# Side-chain requirements for a minibinder against biotin carboxyl carrier protein

A protein surface made of short strands and exposed loops poses a problem of fit and solvation. At the site examined here, proline, glycine and nonpolar side chains lay among glutamates and a lysine, so a binder had to cover the hydrophobic surface without burying charged groups that lacked a partner. The target was the bacterial biotin carboxyl carrier protein of acetyl-CoA carboxylase, and the binder was a helical miniprotein of 69 residues.

Target sequence: MAASKIQSPLPGIFYRRPAPDQPNFKEVGDKIEAGDVIGLVEVMKTYTQIQSDVNGVITAFLVDNETSVTPGQVLAEIKT

Starting binder sequence: SNLRWEELTEEEQEEFLDYAEEMVARFLRQMAKQGRRPSRRDIEKFMRFLEEMLEFYLEMIAERRRRQQ

Co-folded model of the target and the binder:
């Protein structure tokens, strides 16, 4: 019913997966719980996990893997 | 952060500038892959990204110095 957005808290490079040879943390259509990791943001070679604040289903990823982001930029949408 | 650019050591300044150079190269490669020249909007967004990165870097250095006390 309701929608929520996951925003980047930091500037940096967004990654969909923990390493190049591993699967994405999540895919569109996946069920997600608060605390689940959906990606990483790299700032000056330091990696920060991006977690969901809500339970729901991922409906979109708005930023491609290895793409630059700024604070407040929407990374993913969740249907709650 | 309260820190100003001039309060960074030469090594800290070089660290950020090396990173910024890498980010410029990444930006230009992305534009080239899209087969187009950067628009004014593309450049403005990229400059904002670099400004945010500098602010983050200054805070990072400030935090590092606080932990060494």
């Amino acid at each position: 019913m309701a929608a929520s957005k996951i925003q980047s808290p930091l500037p940096g490079i967004f990654y969909r997966r923990p390493a190049p040879d591993q699967p994405n943390f999540k895919e569109v259509g996946d069920k997600i719980e608060a605390g689940d990791v959906i990606g990483l943001v790299e700032v000056m070679k330091t990696y920060t996990q991006i977690q969901s604040d809500v339970n729901g289903v991922i409906t979109a990823f708005l930023v491609d893997n290895e793409t630059s982001v700024t604070p407040g930029q929407v990374l993913a949408e969740i249907k709650t | 952060s309260n820190l100003r650019w001039e309060e960074l050591t030469e090594e800290e300044q070089e660290e950020f500038l090396d990173y910024a150079e890498e980010m410029v190269a990444r930006f230009l490669r992305q534009m080239a892959k899209q087969g187009r020249r950067p628009s004014r909007r593309d450049i403005e967004k990229f400059m904002r990204f670099l400004e945010e990165m500098l602010e983050f870097y200054l805070e990072m250095i400030a935090e590092r110095r606080r932990r060494q006390q």

All structures and changes in binding described here came from computation, and none was measured.

In the starting model, helix 1 of the binder placed Glu15 and Tyr19 against target Met44, and Met23 and Arg26 against target Ile13. Helix 2 contributed Phe49, Glu52, Met53, Phe56 and Tyr57, which covered the target around Pro11, Val43, Met44 and Thr70. Each candidate was compared with the parent, meaning the best design up to that point. All mutations were in the binder.

## 1. Tyr19Leu

Tyr19Leu left predicted affinity about unchanged, and the parent was retained. Leucine on helix 1 lay against target Met44, as tyrosine had. Binder Met60 replaced Met53 in contacting that methionine, while binder Arg26 lost its hydrogen bond to the backbone of target Glu66. In this background, an aromatic ring at position 19 appeared dispensable.

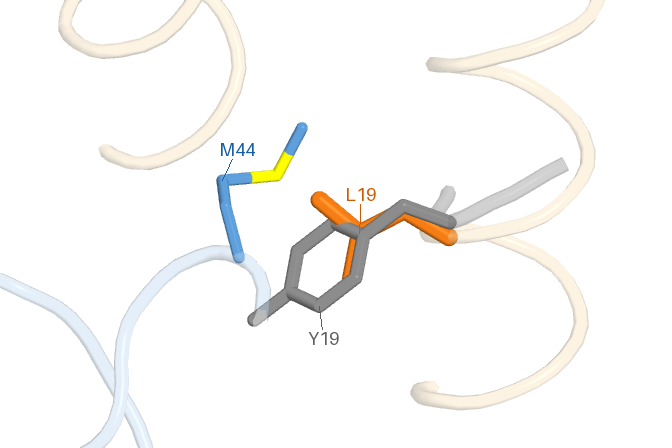
Tyr19Leu is shown beside target Met44, with the old side chain in gray, the new one in orange and the target residue in blue. In every panel, a dashed line is a polar contact in that particular model; some don't hold up in repeat predictions, and the text doesn't count them.

## 2. Arg26His

Arg26His gave a predicted gain and became the parent. Histidine preserved the contact of helix 1 with target Ile13 and the hydrogen bond to the Glu66 backbone, and it also packed against Glu66. Binder Lys33 formed a salt bridge with the same glutamate. The compact ring may have fitted this polar edge better than the long, flexible arginine.

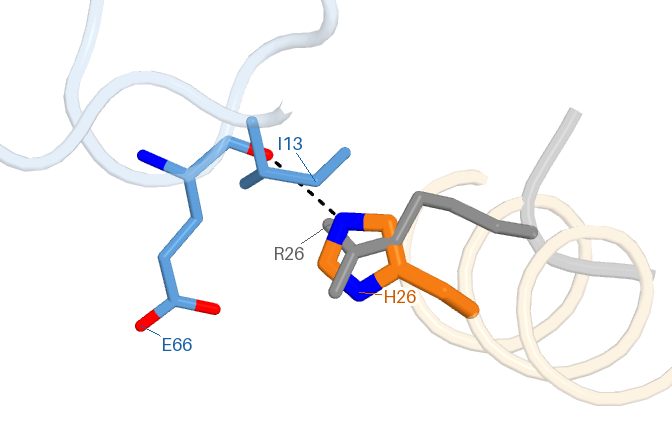
Arg26His is shown with target Ile13 and Glu66.

## 3. Glu22Phe

With Glu22Phe, predicted affinity was lower, and the mutation was dropped. The glutamate on helix 1 had formed a salt bridge with target Lys45, which phenylalanine could not supply. Loss of that charge pair was a plausible cause, although the candidate could not be placed reliably on the target.

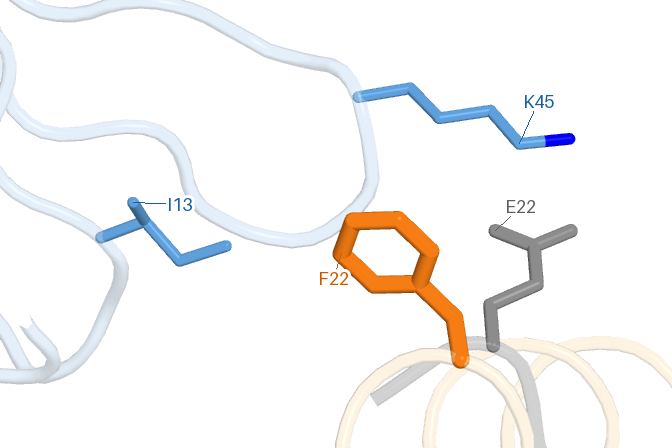
Glu22Phe is shown with target Ile13 and Lys45.

## 4. Phe49Tyr

Phe49Tyr was predicted to bind far worse and was rejected. In the parent, this ring on helix 2 rested on target Pro11, Gly12 and Ser68, where the absence of a glycine side chain allows close approach to the backbone. No dependable bound structure emerged for the candidate, but the added hydroxyl may have been costly to accommodate or to remove from water.

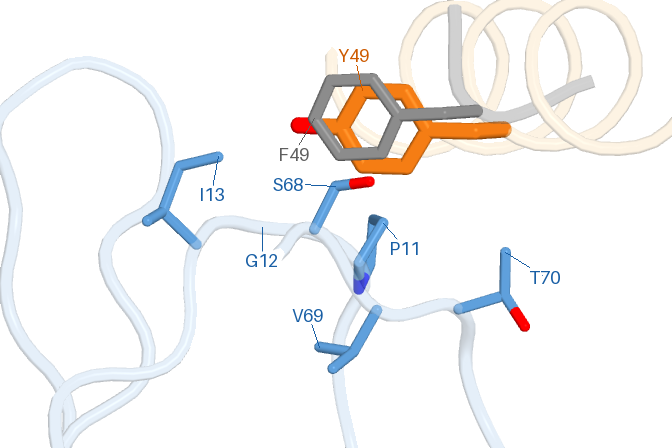
Phe49Tyr is shown with target Pro11 to Ile13 and Ser68 to Thr70.

## 5. Tyr19Ile + Tyr57Glu

Combining Tyr19Ile + Tyr57Glu produced a large predicted loss, so the parent stood. The tyrosines, one on each helix, had both touched target Met44, and the placement of their replacements was uncertain. A carboxylate would be a poor neighbour for methionine, and β-branched isoleucine might pack differently from the leucine tolerated earlier, but the effects could not be separated.

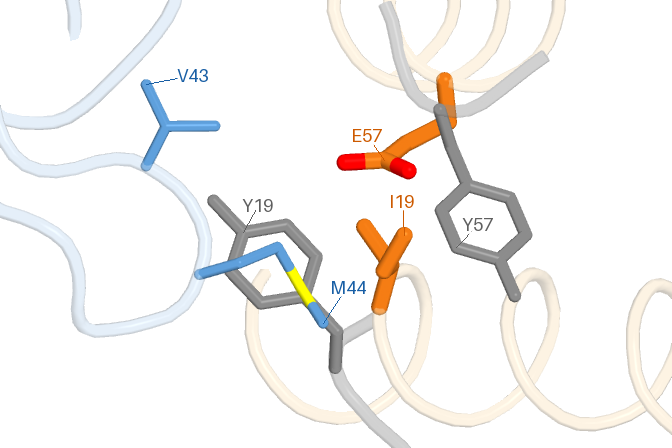
Tyr19Ile + Tyr57Glu is shown with target Val43 and Met44.

## 6. Gln34Lys

The Gln34Lys candidate was expected to be a stronger binder and was carried forward. Neither glutamine nor lysine at this helix 1 position made a persistent contact with the target, so the contacts did not explain the result. A longer-range attraction to acidic target residues remained a possibility.

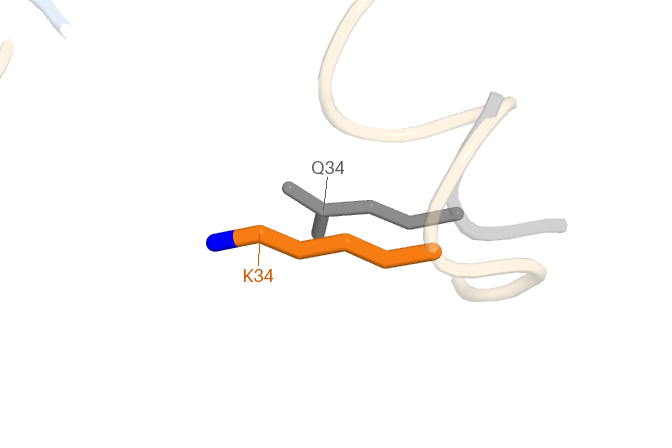
Gln34Lys is shown with no target residue near enough to be drawn.

## 7. Phe49Tyr + Tyr57Phe

Predicted affinity was much lower for Phe49Tyr + Tyr57Phe, and neither mutation was kept. On helix 2, Phe57 maintained the contact with target Met44, while Tyr49 reached target Pro11, Val69 and Thr70 in addition to Gly12 and Ser68. The wider footprint thus gave no warning of the loss. Its earlier result alone made Phe49Tyr the likelier cause.

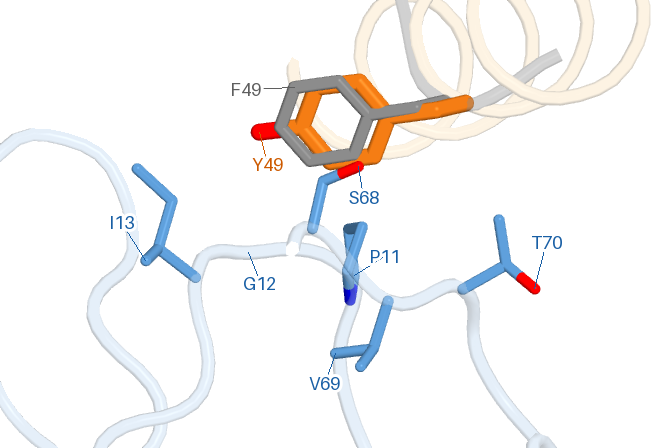
Phe49Tyr is shown against target Pro11 to Ile13 and Ser68 to Thr70.

## 8. Met23Gln + Phe56Tyr

Met23Gln + Phe56Tyr was predicted to bind about as well as the parent, which remained in place. Gln23 still touched target Ile13, and Tyr56 on helix 2 covered target Leu10, Pro11 and Val43 as phenylalanine had. Binder His26 lost contact with Ile13, and binder Lys33 lost its salt bridge to target Glu66. A hydroxyl seemed better tolerated at position 56 than at 49, although the two mutations could have offset each other.

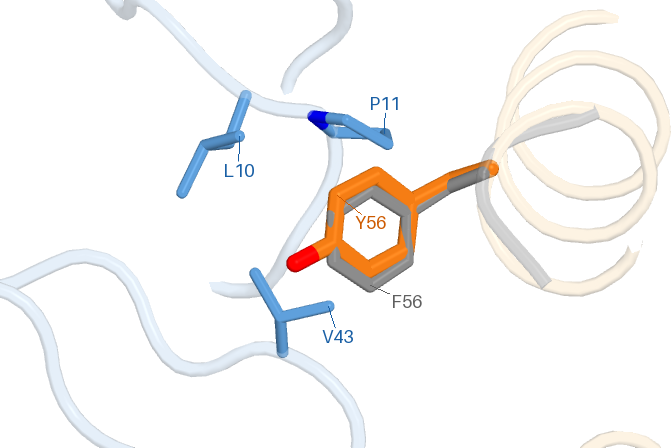
Phe56Tyr is shown with target Leu10, Pro11 and Val43.

## 9. Tyr19Phe + Phe56Met

A large predicted loss followed Tyr19Phe + Phe56Met, and the candidate was discarded. In the parent, Tyr19 met target Met44 and Phe56 spanned target Leu10, Pro11 and Val43. The new complex was too uncertain to interpret. Flexible methionine may have substituted poorly for a flat ring, but the hydroxyl at position 19 was removed at the same time.

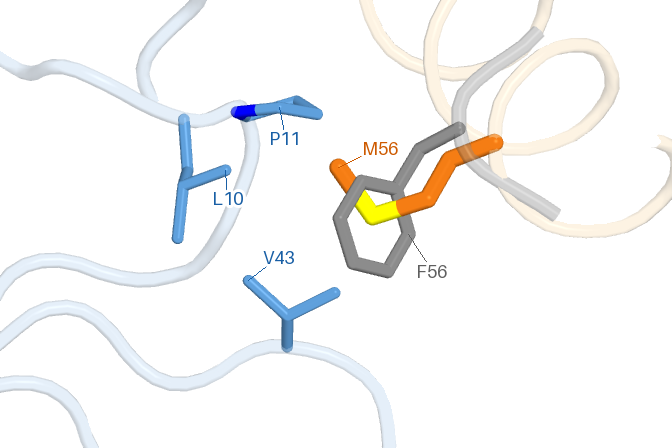
Phe56Met is shown with target Leu10, Pro11 and Val43.

## 10. Tyr19Phe + Gln30Tyr

Tyr19Phe + Gln30Tyr was expected to be a far weaker binder and was set aside. On helix 1, Tyr19 had contacted target Met44, while Gln30 had packed against target Glu66 and hydrogen-bonded to it. A bulky ring might have disrupted that polar contact, though no reliable arrangement was obtained. Tyr19Phe, shared with the preceding candidate, could equally have contributed.

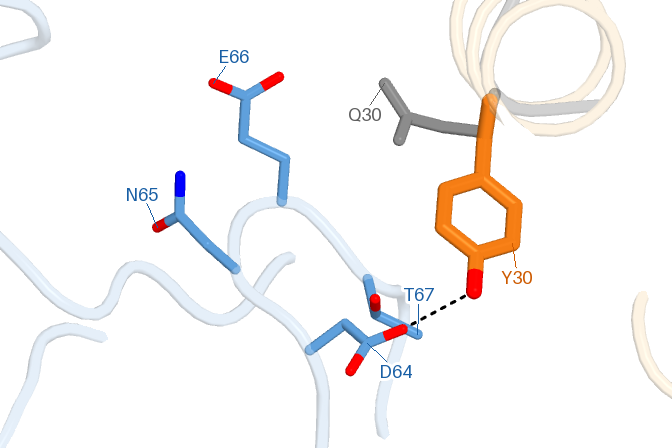
Gln30Tyr is shown with target Asp64, Asn65, Glu66 and Thr67.

## 11. Leu17Phe + Met23Leu

Predicted affinity was higher with Leu17Phe + Met23Leu, and both helix 1 mutations entered the parent. Position 17 had no stable target contact before or after, and Leu23 took over the packing against target Ile13. Elsewhere, binder Tyr19 gained a hydrogen bond to the backbone of target Met44, and binder Phe49 reached target Val69 and Thr70. This suggested a better seating of the helices, attributable to neither mutation alone.

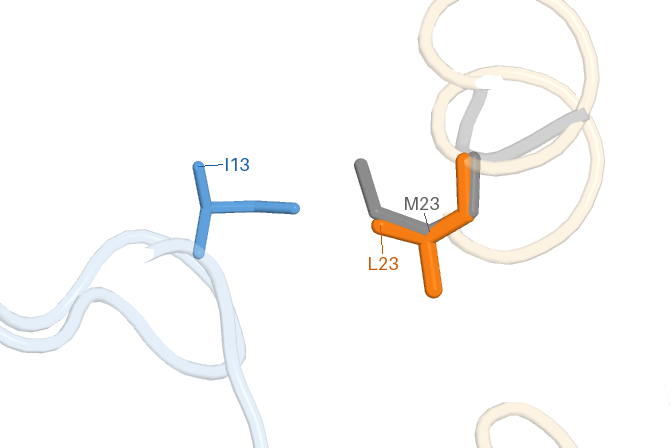
Met23Leu is shown with target Ile13.

## 12. Phe49Leu

Phe49Leu lowered predicted affinity sharply, so phenylalanine stayed. Its ring had lain across target Gly12, Ser68, Val69 and Thr70, whereas the leucine candidate had no well-defined binding mode. Together with the tyrosine result, this implied that the patch favored a side chain both flat and nonpolar.

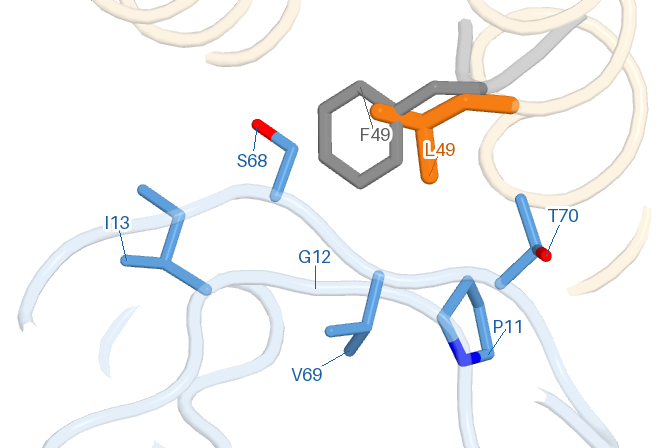
Phe49Leu is shown with target Pro11 to Ile13 and Ser68 to Thr70.

## 13. Met53Leu

Met53Leu was predicted to bind better and was adopted. Methionine on helix 2 had packed against target Pro11, Val43 and Met44, but leucine only grazed Pro11 and Val43, and binder His26 lost contact with target Ile13. The contacts therefore did not account for the gain. Leucine has fewer conformations to give up and may have suited the packing between the helices.

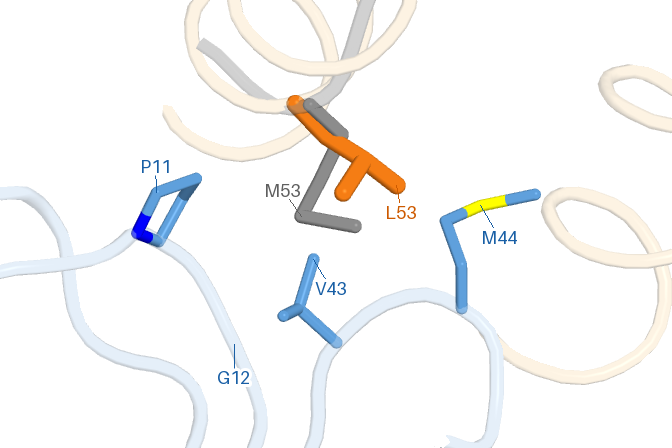
Met53Leu is shown with target Pro11, Gly12, Val43 and Met44.

## 14. Leu23Lys + Arg48His

Leu23Lys + Arg48His brought a predicted gain and became the parent. Lys23 kept the contact with target Ile13 and added a salt bridge to Glu42, as suits a hydrocarbon chain with a charged tip. On helix 2, His48 settled against target Thr70, whereas arginine had made no lasting contact.

Binder Tyr19 also gained packing against target Glu42 and Val43, and binder His26 returned to Ile13. In exchange, binder Glu22 and Lys33 lost their salt bridges to target Lys45 and Glu66, respectively, and binder Phe49 left Thr70. Either mutation, or both, could have produced the net benefit.

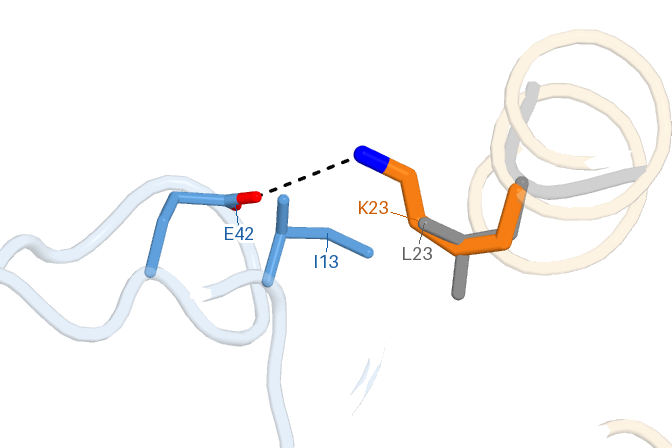
Leu23Lys is shown with target Ile13 and Glu42.

## 15. Leu53Phe

The Leu53Phe candidate was predicted to bind worse, and leucine was retained. Where leucine had only brushed the target, phenylalanine packed against Val43 and Met44. However, binder Tyr19 lost its hydrogen bond to target Glu42 and its packing against Glu42 and Val43. The larger ring probably gained its contacts at the expense of this neighbour.

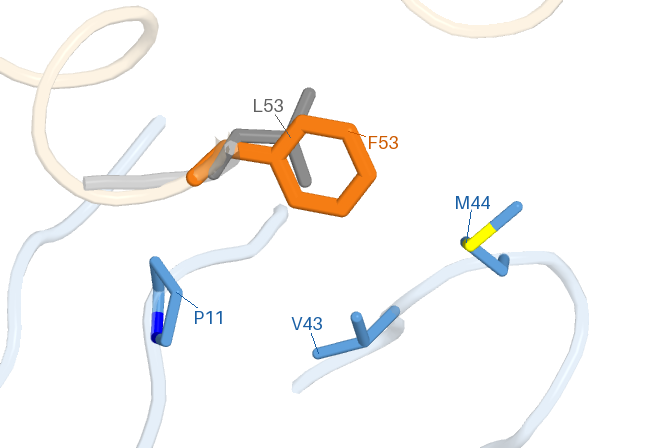
Leu53Phe is shown with target Pro11, Val43 and Met44.

## 16. Lys23Arg + Met60Val

For Lys23Arg + Met60Val, predicted affinity was lower, leaving the parent unchanged. Arginine reproduced the lysine's contacts with target Ile13 and Glu42, but the shorter valine on helix 2 no longer reached target Met44. Binder Phe56 also lost Met44, and binder Tyr19 stopped packing against Glu42. Poorer coverage of the methionine offered an explanation, without excluding a cost from arginine.

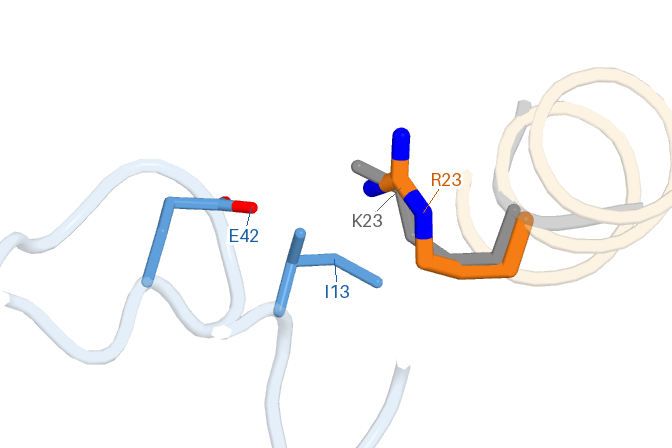
Lys23Arg is shown with target Ile13 and Glu42.

## 17. Lys23Arg + Phe56Leu

Lys23Arg + Phe56Leu resulted in a large predicted loss and was not kept. Arg23 again engaged target Ile13 and Glu42, while Leu56 retained target Leu10, Pro11 and Val43 but lost Met44. Binder Glu15 also left Met44 and binder Tyr19 lost its packing against Glu42, although binder Glu52 gained Pro11. Since the preceding candidate shared Arg23, the steeper decline suggested that Phe56Leu was more damaging than Met60Val.

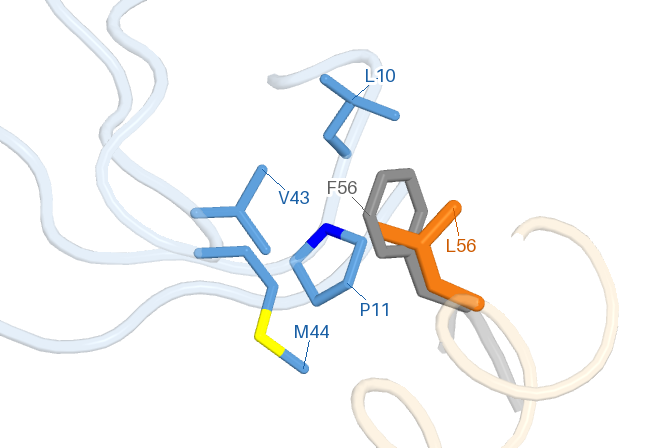
Phe56Leu is shown with target Leu10, Pro11, Val43 and Met44.

## 18. His26Leu + Gln30His

His26Leu + Gln30His was expected to be a weaker binder and did not replace the parent. Leu26 still touched target Ile13 and Glu66 but could not hydrogen-bond to the Glu66 backbone. His30 bonded to and packed against target Asp64, whereas glutamine had bonded to Glu66. Binder Glu52 gained target Pro11, and binder Phe56 lost target Met44. The new contacts apparently did not compensate for those given up.

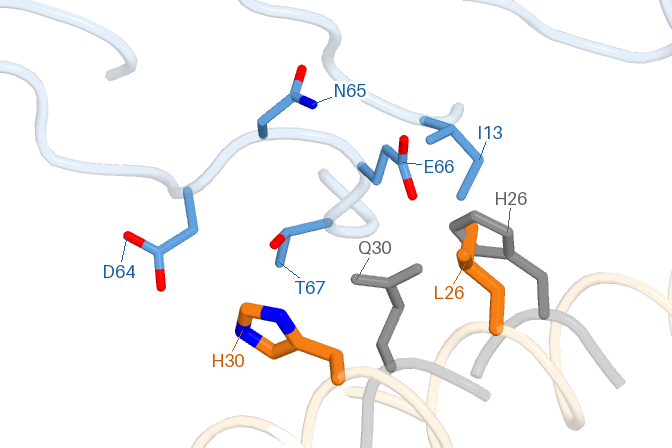
His26Leu + Gln30His is shown with target Ile13 and Asp64 to Thr67.

## The best design and the requirements of the site

Candidate 14 ranked highest overall. It differed from the start by Leu17Phe + Met23Lys + Arg26His + Gln34Lys + Arg48His + Met53Leu, was predicted to bind far better, and had a confidently modelled interface.

Final binder sequence: SNLRWEELTEEEQEEFFDYAEEKVAHFLRQMAKKGRRPSRRDIEKFMHFLEELLEFYLEMIAERRRRQQ

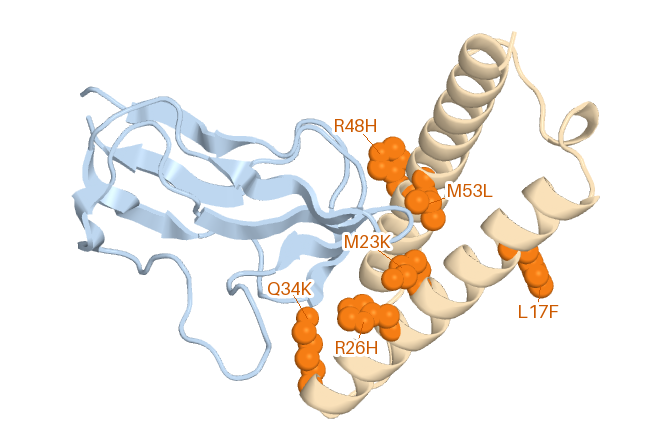
The final complex is shown with the target in pale blue, the binder in pale orange and the side chains that differ from the start as orange spheres.

The predictions favored an aromatic centre on helix 2, with Phe49 over target Pro11, Gly12 and Ser68, and Phe56 over target Leu10, Pro11, Val43 and Met44. The evidence was firmest at position 49, where tyrosine and leucine each caused large predicted losses alone. At position 56, varied only in pairs, tyrosine appeared acceptable, whereas methionine and leucine accompanied large losses. Binder Glu15, Tyr19, Tyr57 and Met60 further enclosed target Met44, and nearby position 53 did best with leucine.

Around this centre, the predictions favored side chains that combined packing with polar bonding: binder Tyr19 and Lys23 at target Glu42, and binder His26, supported by Gln30, at target Glu66. Lys23 and His26 also covered target Ile13, while binder His48 and Glu52 lay against target Thr70. The changes to avoid, as modelled, were replacing Phe49, removing the ring at position 56, putting phenylalanine at position 22 or 53, uncovering target Met44 and giving up the hydrogen bonds to target Glu66.